The target is a DUF1330 domain-containing protein.

Target sequence: MSANSETKKFYALNMFDVVDLEKYLAYFSRLPEAAPQYGGRMVAFGRFRDNVAGDLAPRQVLFLVEWESEEAFNSFRDDPELADLHPLRESGTASYIWQTFDGSDMSNPADVSLDDVLAVLKP

Starting nanobody, numbered sequentially along the chain: AVQLQASGGGFVQPGGSLRLSCAASGFTSDNYIRGWFRQAPGKEREFVSAIDEFIDAIYYADSVKGRFTISRDNSKNTVYLQMNSLRAEDTATYYCAAVEWSFRGGWTVYEYWGQGTQVTVSS

Predicted complex (target, then binder):
């Protein structure tokens, strides 16, 4: 628990509209098997509810994946065996936002130092 | 287990109408897509229409746009396909199908298929 729960994670945010259901489903059906093989885990799947603040035009779907590392995410993204996924995603969706974030180890907040919090904020 | 029960098929003359129903039970989440596929003898199964019940989006195959309407009644957990202006080429076995996303114990995608209901359009 403690050693693995303290490892920093890497997050990939996906927000998009679905415009071709069959291609979107073909893409999405591969992810439950493929993503875990590269250390990816879905942590949130949601739909747009309301724009409370901000200028970003809304997308229909929220899809957040936690990766063990940036290297893990890059390995998933760049694997030639998964190369057919990209055309399916691109034709099945629109207005696609795919952004990545460094995670902070917040598994035990009582042990989180100010330096840990500030490290997440540095470029 | 998810159960899908399709009904409402029958014989109709060209230009006529039918309404198919797909009653469902056993979904463990609110993140699913329900819809209709059809298969004529000797042909591949083809997509007809679906509603993404999570993002409230509706999809139609080009061949049925303007003639078929998908709708739902949440109080009966039932999806309907209203088929108007029926043509001989609409003759097929119609299948209700669903895709459900489940995150209990990990990321999993389930496909479910109901028994077919026959639609025959004949002069």
């Amino acid at each position: 628990m403690s050693a693995n729960s303290e490892t920093k994670k890497f997050y990939a945010l996906n927000m998009f509209d679905v415009v071709d259901l069959e291609k979107y489903l073909a893409y999405f059906s591969r992810l439950p098997e493929a993503a875990p093989q590269y250390g990816g885990r879905m942590v949130a799947f949601g739909r747009f509810r309301d724009n409370v603040a901000g200028d970003l035009a809304p997308r229909q779907v929220l899809f957040l994946v936690e990766w063990e590392s940036e290297e893990a995410f890059n390995s998933f993204r760049d694997d030639p065996e998964l190369a057919d996924l990209h055309p399916l995603r691109e034709s099945g969706t629109a207005s696609y936002i795919w952004q990545t974030f460094d995670g902070s180890d917040m598994s035990n907040p009582a042990d989180v130092s100010l330096d840990d919090v500030l490290a997440v904020l540095k470029p | 287990a998810v159960q899908l029960q399709a009904s409402g098929g029958g014989f109709v003359q060209p230009g006529g109408s039918l309404r198919l129903s797909c009653a469902a039970s056993g979904f463990t989440s609110d993140n699913y897509i329900r819809g209709w596929f059809r298969q004529a003898p000797g042909k591949e199964r083809e997509f007809v229409s679906a509603i993404d019940e999570f993002i409230d989006a509706i999809y139609y195959a080009d061949s049925v746009k303007g003639r078929f309407t998908i709708s739902r009644d949440n109080s009966k957990n039932t999806v309907y396909l209203q088929m108007n202006s029926l043509r001989a080429e609409d003759t097929a076995t119609y299948y209700c199908a669903a895709v459900e996303w489940s995150f209990r114990g990990g990321w999993t995608v389930y496909e479910y298929w109901g028994q077919g209901t026959q639609v025959t359009v004949s002069s």

Nothing here is measured in a lab: every structure and every outcome is a computed prediction.

## Candidate 1

The nanobody takes D52→F, I55→L and W107→F together, and the modelled interaction gets stronger. In CDR2, D52 has no steady partner, whereas F52 lies against target L21 and F45, greasy neighbours that plausibly suit a ring better than a carboxylate. L55 keeps the isoleucine's contacts with target R47, Q60 and V61. In CDR3, the smaller F107 holds target F28, L31, P32 and M42 but no longer reaches A35 or F63. Binder D56 also loses its salt bridge to target R47. All three mutations carry forward into the current lead.

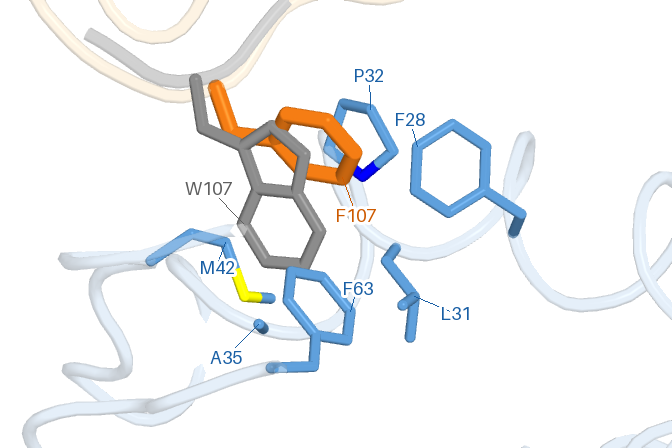
W107→F among target F28, L31, P32, M42 and F63, with the old side chain gray, the new one orange and target residues blue. Dashes in these pictures mark polar contacts in a single prediction; some don't hold up in repeat predictions, and the text doesn't count them.

## Candidate 2

F52→V with F107→M leaves the nanobody far less likely to bind, by the model. V52 still meets target L21 but falls short of F45, and M107 loses target L31. Both replacements are hydrophobic, which suggests that size and shape matter at one or both sites. The current lead stays.

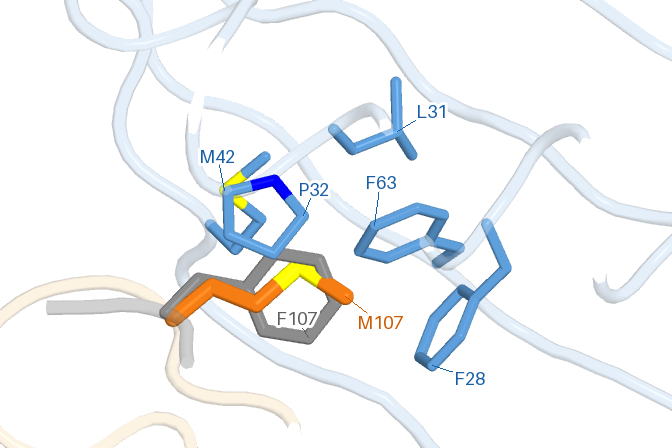
F107→M beside target F28, L31, P32, M42 and F63.

## Candidate 3

Pairing L55→Y with V109→Y is predicted to be very harmful. In the current lead, L55 rests against target R47, Q60 and V61, and V109 in CDR3 against the helical target residues F28, S29 and P32. Tyrosine may be too bulky for either spot, but the candidate cannot be placed reliably, so its contacts are unknown.

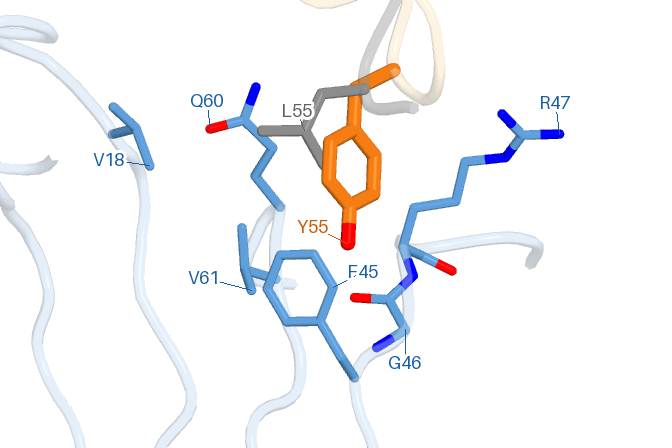
L55→Y laid onto the current lead's pose, near target V18, R47, Q60 and V61.

## Candidate 4

The reversions L55→I and F107→W are together predicted to be harmless, with no clear gain, so the current lead stands. I55 loses target R47, while W107 trades target F28 for F63. This candidate is simply the starting nanobody plus D52→F. Since it roughly matches the current lead, that mutation appears to account for the earlier gain.

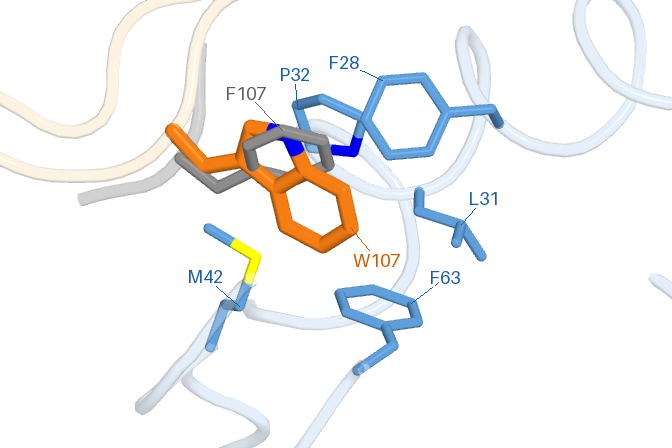
F107→W with target F28, L31, P32, M42 and F63.

## Candidate 5

With Y59→R and F103→N, the modelled interaction gets much weaker. Y59 in CDR2 normally hydrogen-bonds to the backbone of target V18 and leans on target V18 and L21. F103 in CDR3 covers target M42, F45 and F63. No dependable pose emerges, but charged and polar groups are probably poor substitutes for rings on such nonpolar surfaces.

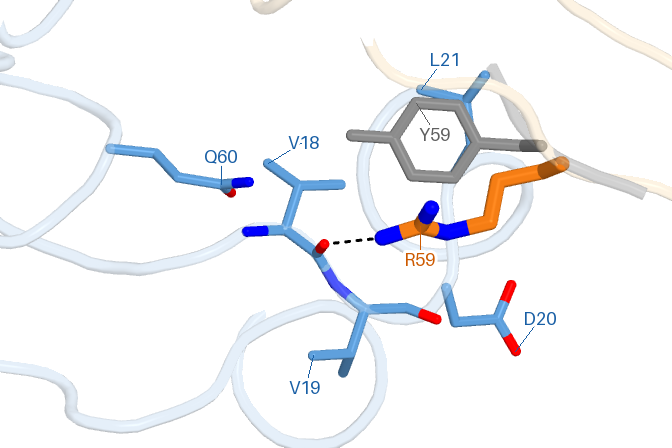
Y59→R near target V18, V19, D20 and L21.

## Candidate 6

Y59→M plus W101→Y makes binding far less likely, by the model. Methionine lacks the hydroxyl that Y59 can offer the target backbone, and tyrosine has less ring surface than W101, which spans target F28 and F45 from CDR3. Either loss could matter, and the new arrangement is too uncertain to tell.

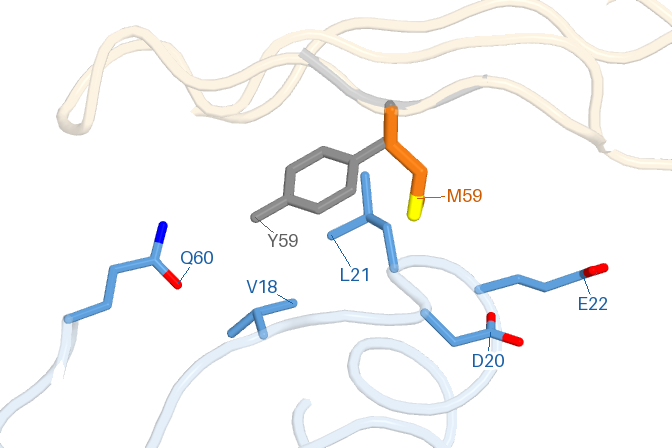
Y59→M superposed on the current lead's pose, with target V18, D20, L21 and E22.

## Candidate 7

N31→V and F52→Y make the nanobody more likely to bind, by the model. In CDR1, N31 has no steady contact in the current lead, whereas V31 offers a nonpolar side chain to target F45. Y52 exchanges target L21 and F45 for Y24, which it both touches and hydrogen-bonds, presumably through the added hydroxyl.

Nearby, binder L55 shifts from target Q60 to V18, and binder W101 from target F45 to L25. Either mutation could supply the gain, and both join the current lead.

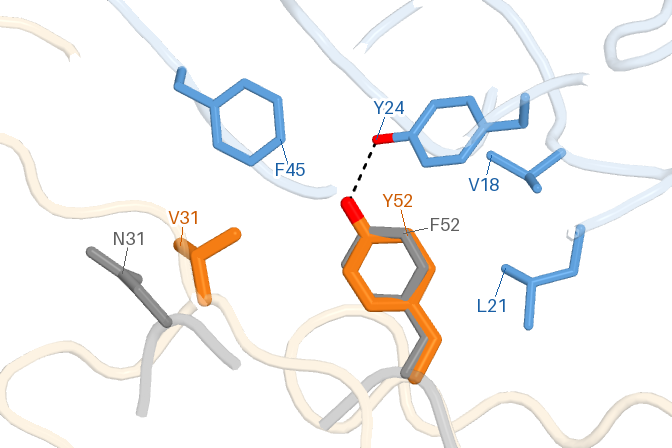
F52→Y and N31→V with target V18, L21, Y24 and F45.

## Candidate 8

The combination V31→T, E53→F and F54→N is predicted to be strongly harmful. E53 only grazes target R47, but F54 lies along the target strand at F45, G46 and R47, with a backbone hydrogen bond to R47. Asparagine removes that ring, and threonine adds polarity where V31 meets target F45. Lost nonpolar contact is a reasonable guess, though there is no trustworthy pose to check.

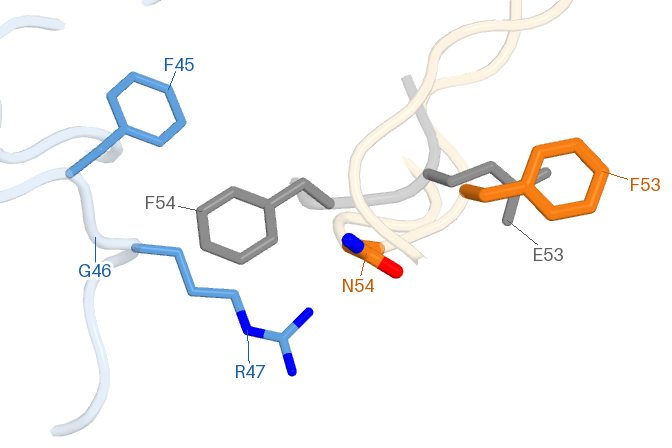
F54→N and E53→F laid onto the current lead's pose, beside target F45, G46 and R47.

## Candidate 9

After Y52→R, F103→W and F107→Q, the modelled interaction is far weaker. These remove the ring paired with target Y24, enlarge the one on target M42 and F45, and put an amide where F107 meets target F28, P32, M42 and F63. Burying polar groups there would probably be costly, but the binding geometry is unresolved.

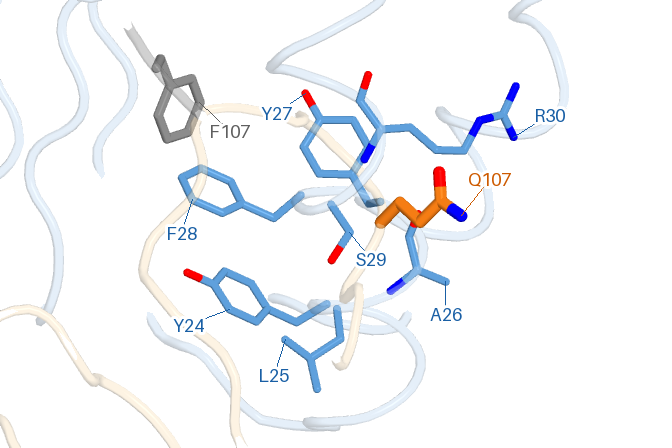
F107→Q overlaid on the current lead's pose, with target Y24, L25, F28 and S29.

## Candidate 10

Y52→F, F54→N and F107→R leave the nanobody much less likely to bind, by the model. Phenylalanine is already known to be tolerated at binder position 52, although it lacks the hydroxyl for target Y24. With no reliable placement, suspicion falls mainly on the other two mutations, which replace interface rings with polar or charged groups.

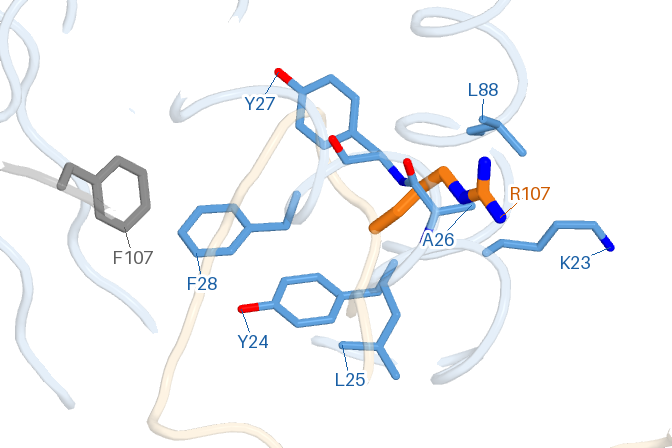
F107→R laid onto the current lead's pose, with target Y24, L25, Y27 and F28.

## Candidate 11

Together, Y52→D, R104→S and F107→W are predicted to be harmful. D52 gives up target Y24 and finds no steady replacement, while binder L55 loses its contact with target V18 and binder Y59 its hydrogen bond there. Neither residue at 104 steadily engages the target, and W107 adds target L31 to the existing contacts. The pattern points toward position 52 without isolating it.

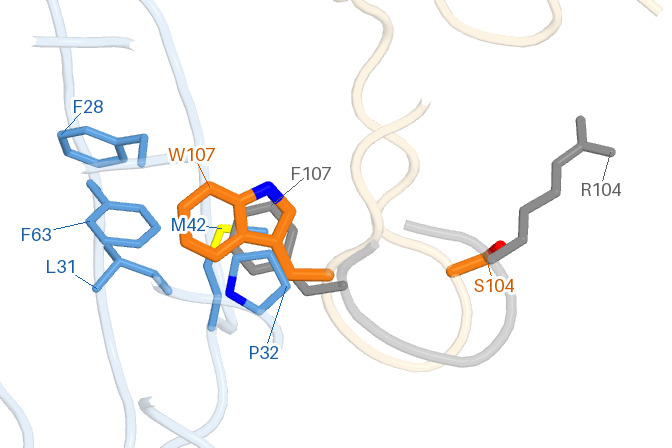
F107→W and R104→S, with target F28, L31, P32, M42 and F63.

## Candidate 12

Y52→V with V99→L greatly weakens the modelled interaction. Valine cannot reproduce the ring contact or side-chain hydrogen bond with target Y24. V99 in CDR3 only brushes target L25, though a longer leucine might crowd its surroundings. The model cannot settle on a pose, so both explanations stay open.

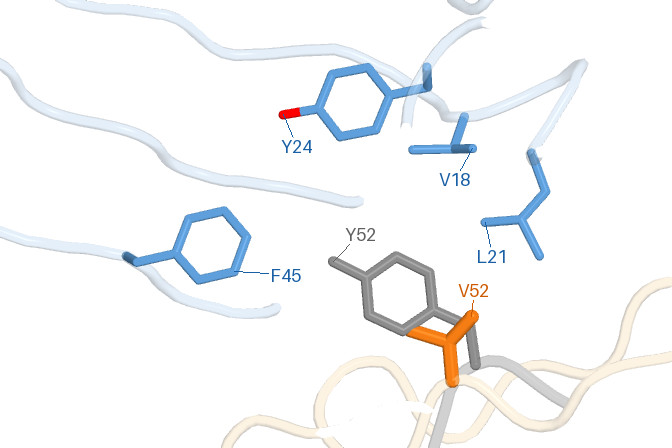
Y52→V near target V18, L21, Y24 and F45.

## Candidate 13

Carrying L55→H and V109→W, the nanobody is far less likely to bind, by the model. In the current lead, L55 sits against target V18 and V61, and V109 against target S29 and P32. Histidine may be too polar for the two valines and tryptophan too large beside the helix, but no credible pose confirms either idea.

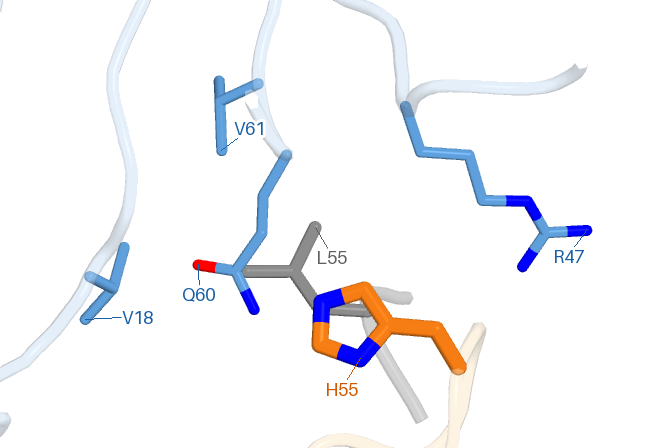
L55→H superposed on the current lead's pose, near target V18, R47, Q60 and V61.

## Candidate 14

V31→I, I33→T and V109→L are predicted to do substantial harm. I33 in CDR1 touches target L21 and L25, so threonine would put a shorter, more polar group against two leucines. The other mutations each add a carbon, next to target F45 and next to target S29 and P32. The candidate's placement is uncertain, and the old contacts do not fully explain so large a drop.

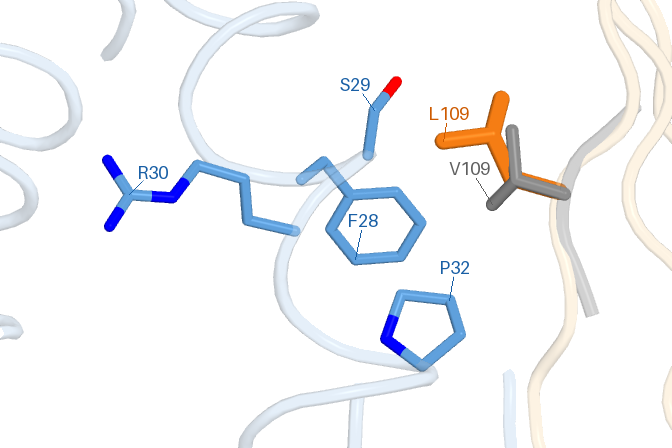
V109→L laid onto the current lead's pose, beside target F28, S29, R30 and P32.

## Candidate 15

With F54→M and F107→W, the modelled interaction gets weaker. M54 retains target F45, G46 and R47, including the backbone hydrogen bond, which needs no particular side chain. W107 gains target L31 but loses F28. Tryptophan is tolerated there in candidate 4, hinting that a flexible methionine covers the strand less well than F54, although the contacts alone do not show this.

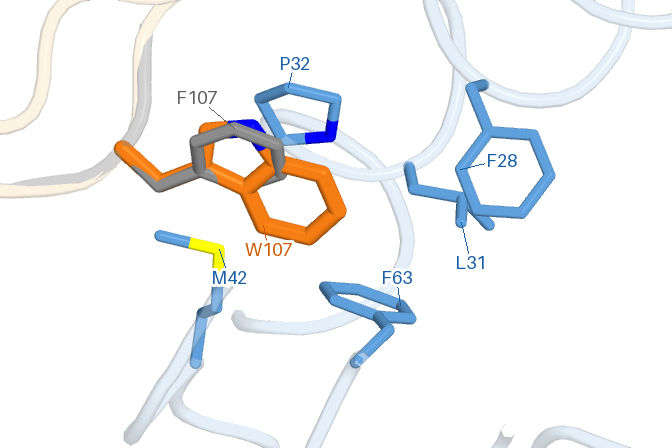
F107→W among target F28, L31, P32, M42 and F63.

## Candidate 16

Introducing I33→F, A50→W and Y52→M makes binding much less likely, by the model. Binder I33 already contacts target L21 and binder A50 skims it, so two large rings could overfill that space. Methionine also lacks the hydroxyl suited to target Y24. These are inferences from the current lead, since the candidate has no well-defined pose.

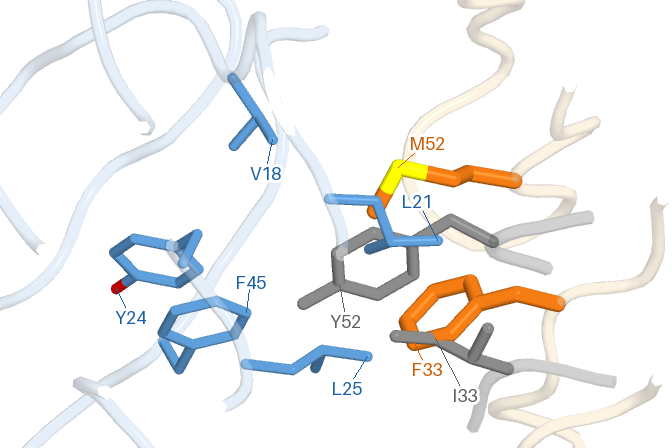
Y52→M and I33→F with target L21, Y24, L25 and F45.

## Candidate 17

L55→W, F103→W and V109→F are predicted to be severely harmful. Each enlarges a side chain that already reaches the target, at its V18 and V61, its M42 and F45, and its S29 and P32, respectively. The added bulk may hold the surfaces apart, though the model gives no dependable picture of the complex.

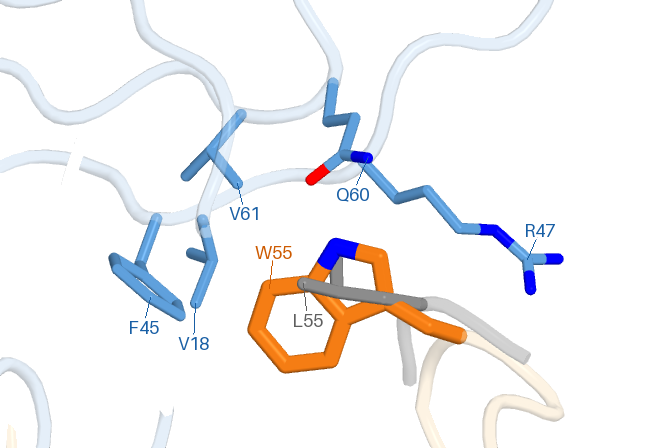
L55→W near target V18, F45, R47, Q60 and V61.

## Candidate 18

With A57→S, Y59→F and F107→Y, the modelled interaction becomes far weaker. Binder position 57 only glances off target Q60 either way. F59 keeps target L21 but loses both the contact and the hydrogen bond with target V18. Y107 retains only target P32, leaving F28, M42 and F63. A hydroxyl thus seems useful at 59, where it has a partner, and unwelcome in the nonpolar patch around 107, but the effects are not separated.

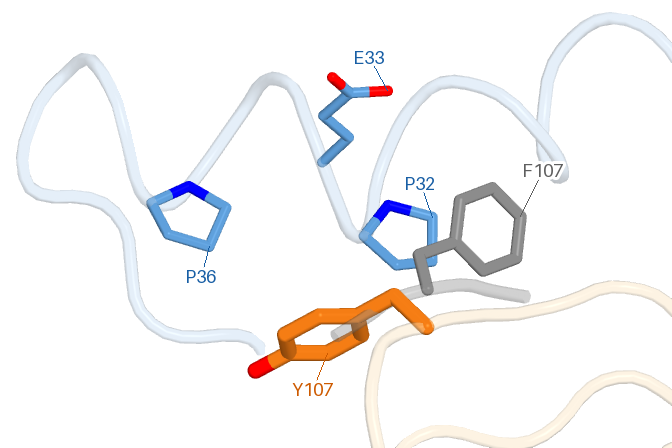
F107→Y with the earlier binder laid onto the new pose, near target P32, E33 and P36.

## What the target wants

Candidate 7 is the best design overall, carrying N31→V, D52→Y, I55→L and W107→F relative to the start. By the model it is far more likely to bind than the starting nanobody, with moderate confidence in the predicted interface.

Final sequence: AVQLQASGGGFVQPGGSLRLSCAASGFTSDVYIRGWFRQAPGKEREFVSAIYEFLDAIYYADSVKGRFTISRDNSKNTVYLQMNSLRAEDTATYYCAAVEWSFRGGFTVYEYWGQGTQVTVSS

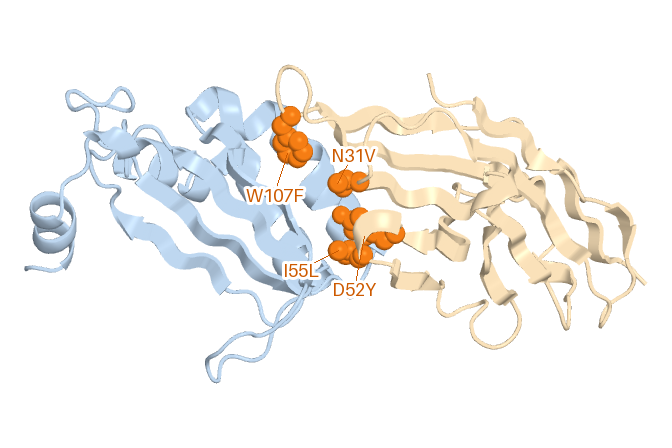
The whole final complex, with the target pale blue, the binder pale orange and side chains that differ from the start as orange spheres.

The predictions favor a largely nonpolar binding face with a few well-placed hydrogen bonds. The clearest evidence is for an aromatic ring at binder position 52, where phenylalanine improves on aspartate and the final tyrosine pairs with target Y24. Elsewhere in CDR2, they favor F54 along the target strand from F45 to R47, and Y59 bonded to the backbone of target V18.

In CDR3, the favored residues are W101 on target L25 and F28, F103 on target M42 and F45, and F107 among target F28, P32, M42 and F63. Tryptophan at 107 is tolerated in one background. Modest aliphatic side chains complete the face: V31 on target F45, I33 on target L21 and L25, L55 on target V18 and V61, and V109 on target S29 and P32. Binder framework F47 also meets target L21 and E22, but is never varied.

The predictions disfavor polar or charged replacements for the binder's rings at 54, 103 and 107, removal of the Y59 hydroxyl, and bulky rings at 33, 50, 55 or 109. Because those mutations come in combinations, the overall pattern is firmer than the verdict on any single position.